# Fitting a minibinder to CoxG

The target was CoxG, an accessory protein of aerobic-type carbon monoxide dehydrogenase from Acidobacteriota. Its binding site was a largely hydrophobic surface formed by glycine-rich strands and neighbouring helices.

Target sequence, possibly a single domain: MKISGVYTLNVPQERAYALLQDPAILAKCMPGCEGLDRIAENQYAMRMKMVLASISGLFAGKVTIADPNPPTGYRLIVEGSGKIGFMKGDGVLMLSPAGSGATVHFEGDVQVGGTIASVGQRLLDTTSRMLIKRFFTRLAAESAQAGVERVAAD

The 69-residue minibinder met this site with three strands and a long helix.

Starting sequence: GPPRPGDPRFPNVIVLSSGRRIRIEFIVDPETGEVRPRPLDPDVTREELEDVIEYEFLLKLLLFFIAIH

Predicted starting complex, target first:
Amino acid sequence: MKISGVYTLNVPQERAYALLQDPAILAKCMPGCEGLDRIAENQYAMRMKMVLASISGLFAGKVTIADPNPPTGYRLIVEGSGKIGFMKGDGVLMLSPAGSGATVHFEGDVQVGGTIASVGQRLLDTTSRMLIKRFFTRLAAESAQAGVERVAAD
Amino acid sequence: GPPRPGDPRFPNVIVLSSGRRIRIEFIVDPETGEVRPRPLDPDVTREELEDVIEYEFLLKLLLFFIAIH
Repeated sequence: MKISGVYTLNVPQERAYALLQDPAILAKCMPGCEGLDRIAENQYAMRMKMVLASISGLFAGKVTIADPNPPTGYRLIVEGSGKIGFMKGDGVLMLSPAGSGATVHFEGDVQVGGTIASVGQRLLDTTSRMLIKRFFTRLAAESAQAGVERVAAD
Repeated sequence: GPPRPGDPRFPNVIVLSSGRRIRIEFIVDPETGEVRPRPLDPDVTREELEDVIEYEFLLKLLLFFIAIH
């Protein structure tokens, strides 16, 4: 499944690049994520805690940040699997200046199998827009915080 | 997404590791704003709930990738 999009951030391109590829920032912007642990030079385990009713589970996704070309772009690979299915996303981000801010262009491919393959285009359109908005709202909050005091993520 | 006539009752059917098909709705947690699956069918066992949280994990990875891209 092919995906593409464009977003505008109110920070300079170099700052947008740093934020978008910073594991600590990404962890803060993703609900349910407890952190990204580096497992290789360009790979991270994204730790996720899922809680439903009286049970909980800990899961790890694999995040690969490849082909870095700061401050212009990089390739992002996200994958996870289990007994009921799998997902793999492989895409590129391309940044360019937009006034005093930056524009982020992205495009990629998503593969899904097993029970998650029933997600359907309807869910991807509706839920994706909500989560994209929440992600960028959190990212904007993190960039404003760092711009006031320091470039520290929690 | 938000619960709407087609959304809270729209048929998101997943296949558990046992082969059982169950209906899932997506709800928004009012405290965290997270989109989470909730089983609609009765008598979901603890082992079946473990499959559902694995489904939630895979779904959130997918949406994380889409949100970044």

All structures and binding effects described here were predicted, and none is an experimental finding. Each trial mutated the working design, meaning the best binder up to that point.

## Trial 1: K60→A + L61→Y

In the binder's helix, K60 lay against target M30, M48 and M50, while L61 touched target G61, V78 and M87. Predicted binding was reduced after these mutations, and they were dropped.

No reliable pose emerged. Alanine may have given up lysine's nonpolar contact with the methionines, or tyrosine may have crowded the target's sheet.

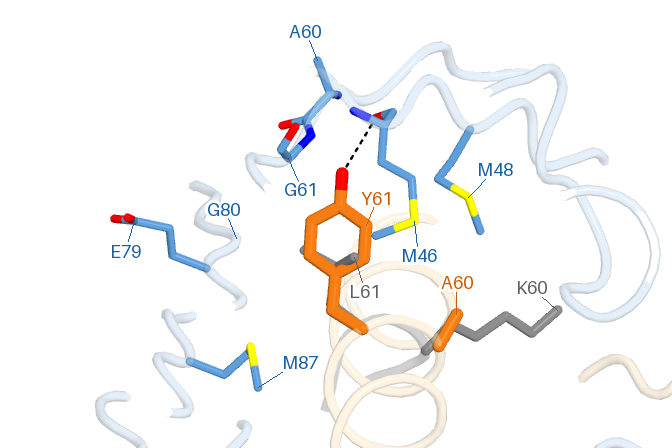
L61→Y + K60→A near target M48, G61 and M87, with old side chains in gray, new ones in orange and target residues in blue. Dashes in these pictures mark polar contacts in a single prediction; only those that persist from model to model count as bonds in the text.

## Trial 2: I53→M + Y55→F

Helix residue I53 touched target M50, L52, I55, S56 and F59, and the binder's Y55 rested on target T115 and I116. With both mutations, the binder was predicted to bind far better, and it became the working design.

M53 added target V51 and G57 to the old contacts, while F55 added target I84. Flexible methionine may have followed the surface more closely, and losing tyrosine's hydroxyl may have suited the nearby isoleucines. Neither mutation was tested alone.

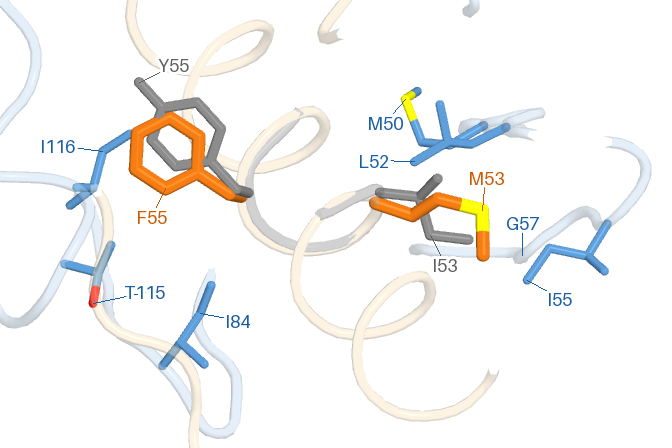
I53→M + Y55→F beside target M50, G57, I84 and I116.

## Trial 3: V35→L + L58→K

V35, on the binder's third strand, touched target T127. Helix residue L58 covered target G80, S81, G85, F86 and I116. In silico, the pair lowered affinity sharply and was discarded.

L35 still met target T127. K58 hydrogen-bonded to the backbone of target S81 but lost G80. That bond probably could not repay the cost of burying a charge.

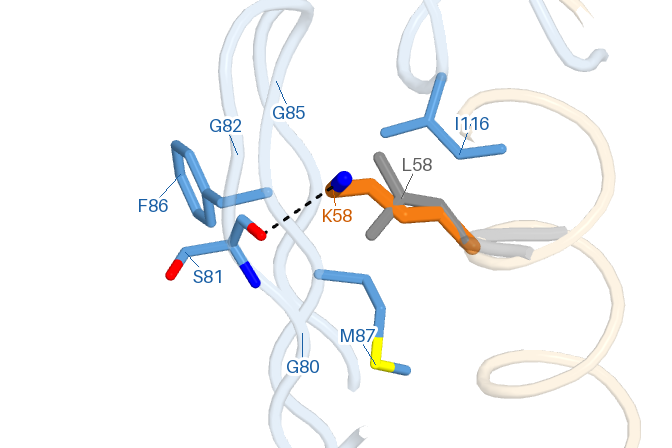
L58→K among target G80, S81, F86 and I116.

## Trial 4: F26→H + E31→N + F55→H + E56→R

Strand residue F26 touched target L123, and loop residue E31 had no steady partner. In the helix, F55 met target I84, T115 and I116, and E56 met target M50. With these mutations, computed affinity fell steeply, so none was kept.

The variant could not be placed with confidence. Putting polar histidines where phenylalanines had met hydrocarbon side chains was one plausible cause.

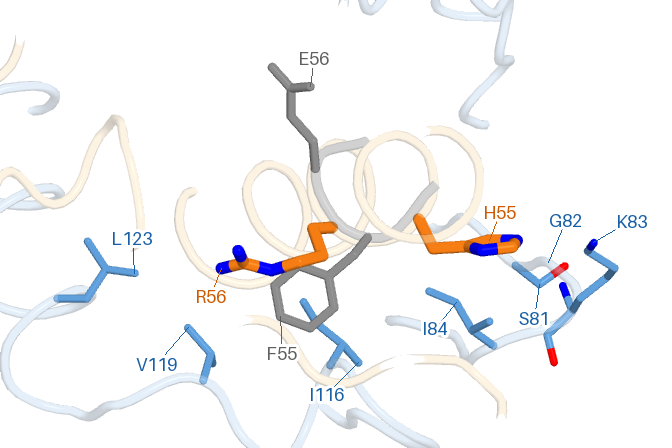
F55→H + E56→R laid onto the working design's pose, near target I84, I116 and V119.

## Trial 5: I14→T + E56→F + L59→A + F64→Q

Strand residue I14 touched target T115. Along the helix, E56 met target M50, L59 grazed the patch around target L123, and F64 sat among target L26, M30, M46 and V78. Modelled binding was greatly reduced, and the set was rejected.

The binding geometry was uncertain. Glutamine seemed a poor match for F64's oily pocket, though the other mutations may have contributed.

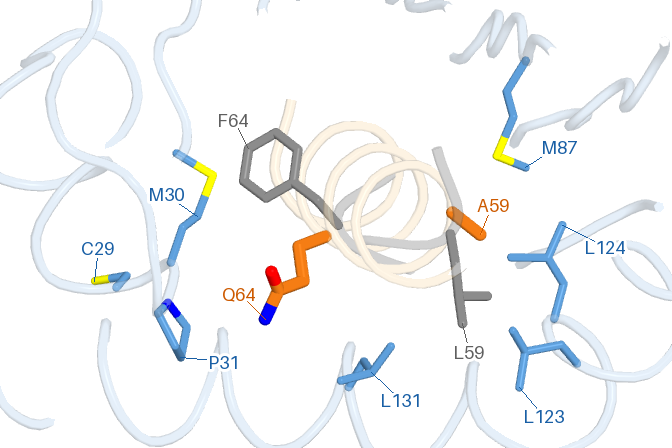
F64→Q + L59→A near target M30, L123 and L124.

## Trial 6: S17→H + F57→I + F65→W + H69→W

Loop residue S17 brushed target K83 and I84. Helix residues F57 and F65 lay on the target's sheet, around G61 and G89 respectively, and terminal H69 touched target I3, L93 and F106. This variant was expected to bind far worse and was set aside.

It had no dependable pose. Branched isoleucine may have covered the flat sheet poorly, and the tryptophans may have been too large.

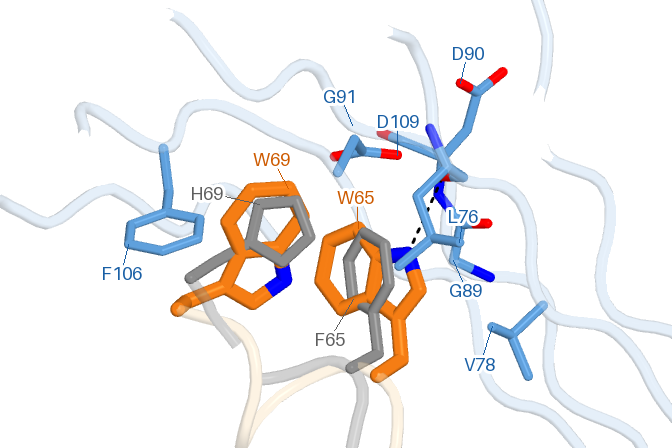
F65→W + H69→W by target V78, G89, G91 and F106.

## Trial 7: N12→F + E54→D + I66→F + H69→Q

Strand residue N12 hydrogen-bonded to the target backbone at S118 and G120, as helix residue E54 did at K83 and I84. The binder's I66 touched target S128, and its H69 met target I3, L93 and F106. In silico, the set lowered affinity and was not kept.

F12 traded its hydrogen bonds for packing, and F66 gained target I3 and I132. D54 kept its bonds but lost target F59, while Q69 retained only target F106. The losses apparently outweighed the gains.

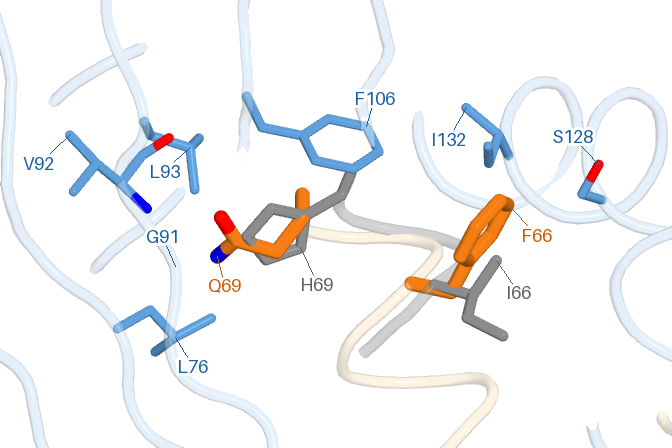
H69→Q + I66→F near target L93, F106, S128 and I132.

## Trial 8: F26→V + K60→V + F64→W + A67→I

Strand residue F26 touched target L123. In the helix, K60 met target M48 and M50, F64 filled the pocket containing target M46, and A67 faced target L131 and I132. Predicted affinity fell, leaving the working design unchanged.

V26 kept its partner and I67 added target S128, but V60 made only glancing contact and W64 lost target M46. Valine's short reach, or its low helix propensity, may have hurt at position 60.

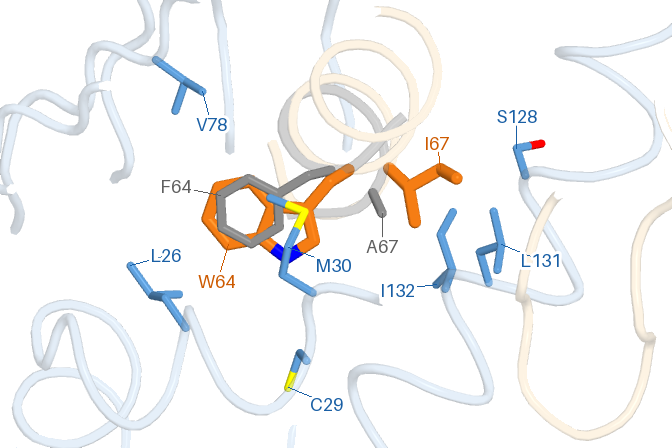
F64→W + A67→I among target L26, M30, L131 and I132.

## Trial 9: N12→R + G33→V + E56→Q + I66→L

On the binder's strands, N12 bonded to the backbone of target S118 and G120, and G33 skimmed target T127, M130 and L131. Helix residues E56 and I66 touched target M50 and S128, respectively. Predicted binding improved, and all four mutations entered the working design.

V33 packed against target M130, L131 and R134. R12 kept the bond to target S118 and traded G120 for V119, Q56 stayed on target M50, and L66 shifted to target I3 and L124. Extra nonpolar packing probably helped, although no single mutation could be credited.

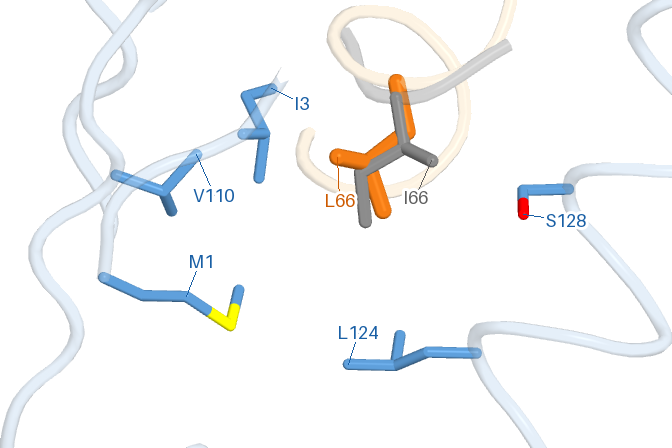
I66→L beside target I3, L124 and S128.

## Trial 10: S18→N + F26→T

Loop residue S18 had no lasting target contact, while strand residue F26 leaned on target L123. The mutated binder was predicted to bind worse and was dropped.

N18 stayed unengaged and T26 still touched target L123, but the binder's F10 lost target R122, L123 and T126. The ring at position 26 may have supported that neighbouring patch.

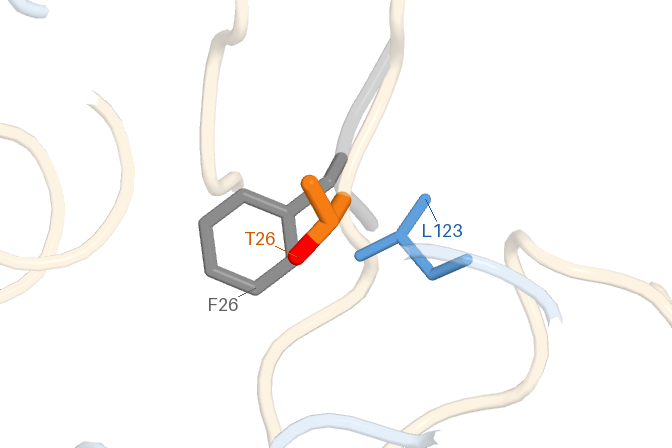
F26→T next to target L123.

## Trial 11: T32→W + R46→L + L62→Y + F65→L

Loop residue T32 grazed target P31 and R134. In the helix, R46 touched target I55, L62 met target M87, V112 and L124, and F65 covered the sheet around target G89. In silico, the combination lowered affinity severely and was discarded.

No convincing complex was found. Tyrosine may have buried an unpaired hydroxyl, while leucine at position 65 lacked a flat face for the sheet.

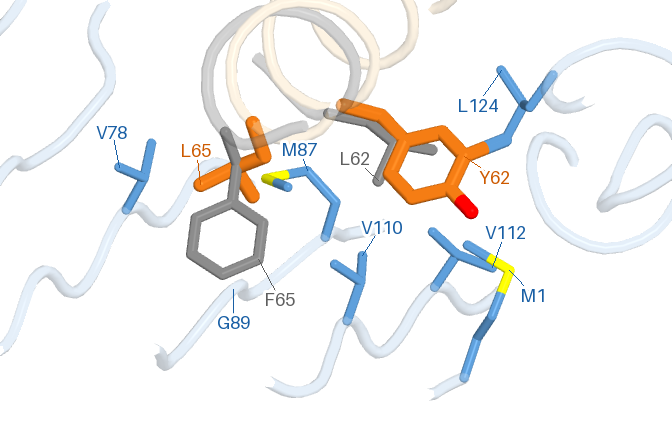
F65→L + L62→Y near target M87, G89, V112 and L124.

## Trial 12: V28→T + H69→I

Strand residue V28 touched target T127 and M130, and terminal H69 met target L76, L93 and F106. With this pair, computed affinity fell a long way, so neither was kept.

T28 had no steady contact, and the binder's F10 again lost its partners. I69 exchanged target L76 for I3 and G91. Threonine is close to valine in size, so its polarity may have loosened the strands' hold.

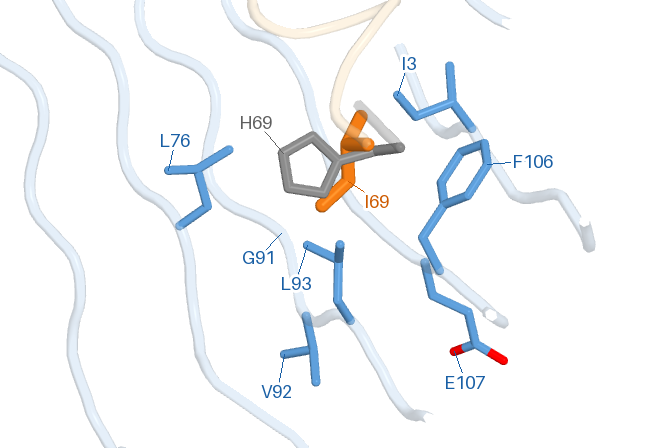
H69→I among target I3, L76, L93 and F106.

## Trial 13: V28→S + F57→M

The binder's V28 rested on target T127 and M130, while helix residue F57 covered target M48, M50, F59, A60 and G61. Modelled binding was much reduced, and the working design stood.

The pose was unresolved. Together with trials 6 and 12, this suggested a preference for a nonpolar side chain at 28 and a ring at 57, though neither was isolated.

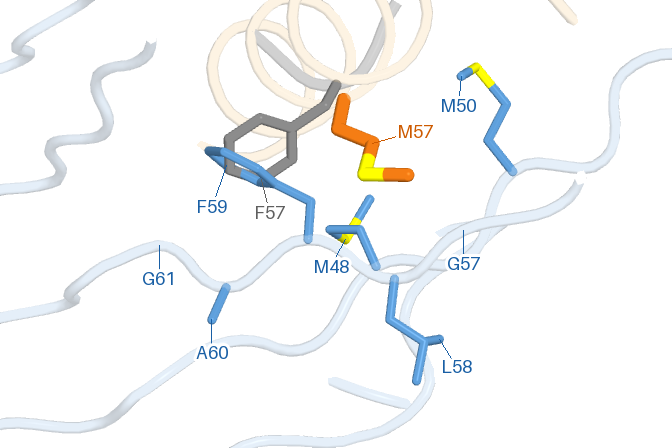
F57→M against target M48, M50, F59 and G61.

## Trial 14: F10→W + E31→N + A67→V + I68→L

Strand residue F10 touched target R122, L123 and T126, and loop residue E31 made a backbone hydrogen bond to target R134. At the helix's end, A67 met target L131 and I132, and I68 met target L76 and F135. The variant was expected to bind far worse and was rejected.

V67 added target F135 and L68 added target L26, but W10 lost steady contact and N31 only brushed target R134. Gains by the helix seemingly could not offset those losses.

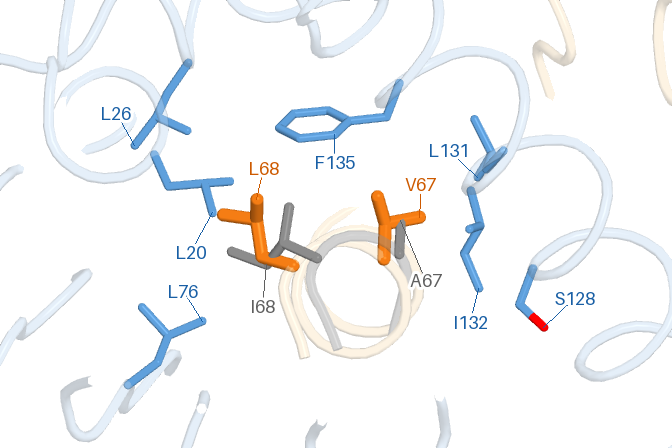
I68→L + A67→V near target L26, L76, I132 and F135.

## Trial 15: D29→L + V52→E + M53→Q + L61→T

Strand residue D29 skimmed target M130. In the helix, V52 touched target L52, M53 lay along the target stretch from M50 to F59, and L61 met target M48, G61, V78 and M87. In silico, these mutations lowered affinity greatly and were dropped.

No trustworthy pose remained, probably because charged or polar groups had replaced part of the helix's hydrophobic surface.

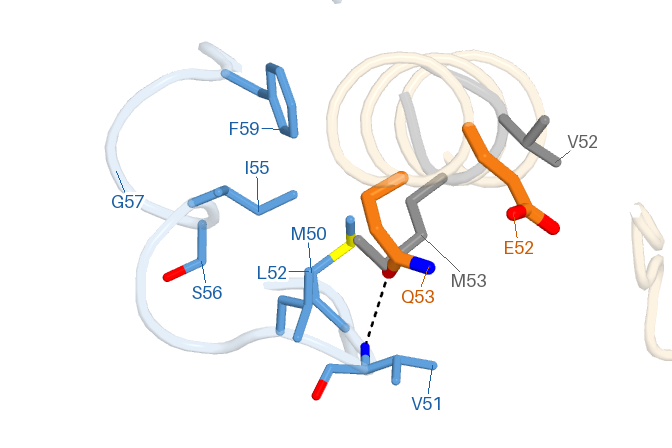
M53→Q + V52→E beside target M50, L52, I55 and F59.

## Trial 16: M53→A + E54→S

Helix residue M53 spread across target M50, L52 and their neighbours, while the binder's E54 hydrogen-bonded to the backbone of target K83 and I84. Predicted affinity fell, and the pair was set aside.

A53 and S54 scarcely reached the target, and position 54's hydrogen bonds were gone. Both side chains were probably too short.

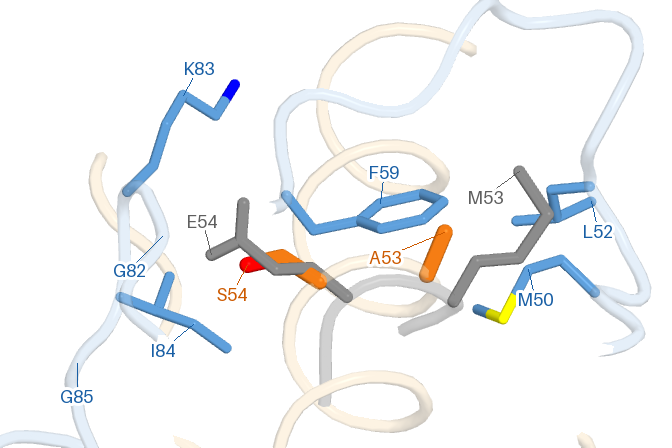
M53→A + E54→S near target M50, L52, K83 and I84.

## Trial 17: L58→F + K60→R

Helix residue L58 covered the patch around target G80 and G85. The binder's K60 touched target M30, M48 and M50 and bonded to the backbone of target P31. Computed binding was reduced, so neither mutation was adopted.

F58 added target I84. R60 gained target G32 but lost M30 and the bond to P31, suggesting that arginine's broad tip fitted less well.

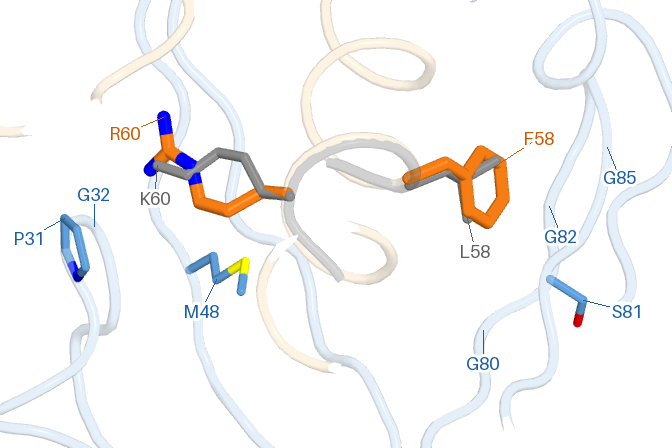
L58→F + K60→R by target P31, G32, G80 and G85.

## The final design

The best design came from trial 9 and carried N12→R + G33→V + I53→M + Y55→F + E56→Q + I66→L. It was predicted to bind far better than the start, with a confidently modelled interface.

Final sequence: GPPRPGDPRFPRVIVLSSGRRIRIEFIVDPETVEVRPRPLDPDVTREELEDVMEFQFLLKLLLFFLAIH

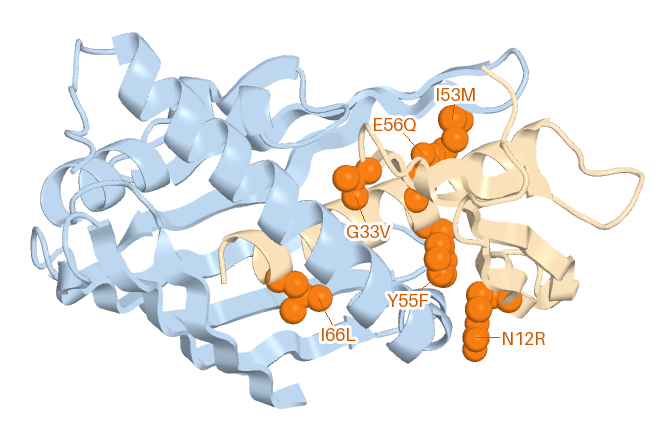
The final complex, with the target in pale blue, the binder in pale orange and side chains that differ from the start as orange spheres.

## What CoxG wants from a binder

Because mutations came in groups, these preferences were inferred. The predictions favored a hydrophobic binder helix, with phenylalanines at 57 and 65 against the target's sheet, others at 55 and 64, methionine at 53, and leucines at 58, 61, 62 and 66. The binder's E54 and K60 supplied polar tips on side chains long enough to reach the target backbone.

On the binder's strands, the predictions favored F10, F26, V28 and V33 as nonpolar cover for the target helix running from R122 to R134, with R12 hydrogen-bonding nearby.

They disfavored putting charge or polarity into hydrophobic contacts, shortening side chains with a long reach, and swapping in larger rings where packing already existed. New contacts were a poor guide when established ones disappeared elsewhere.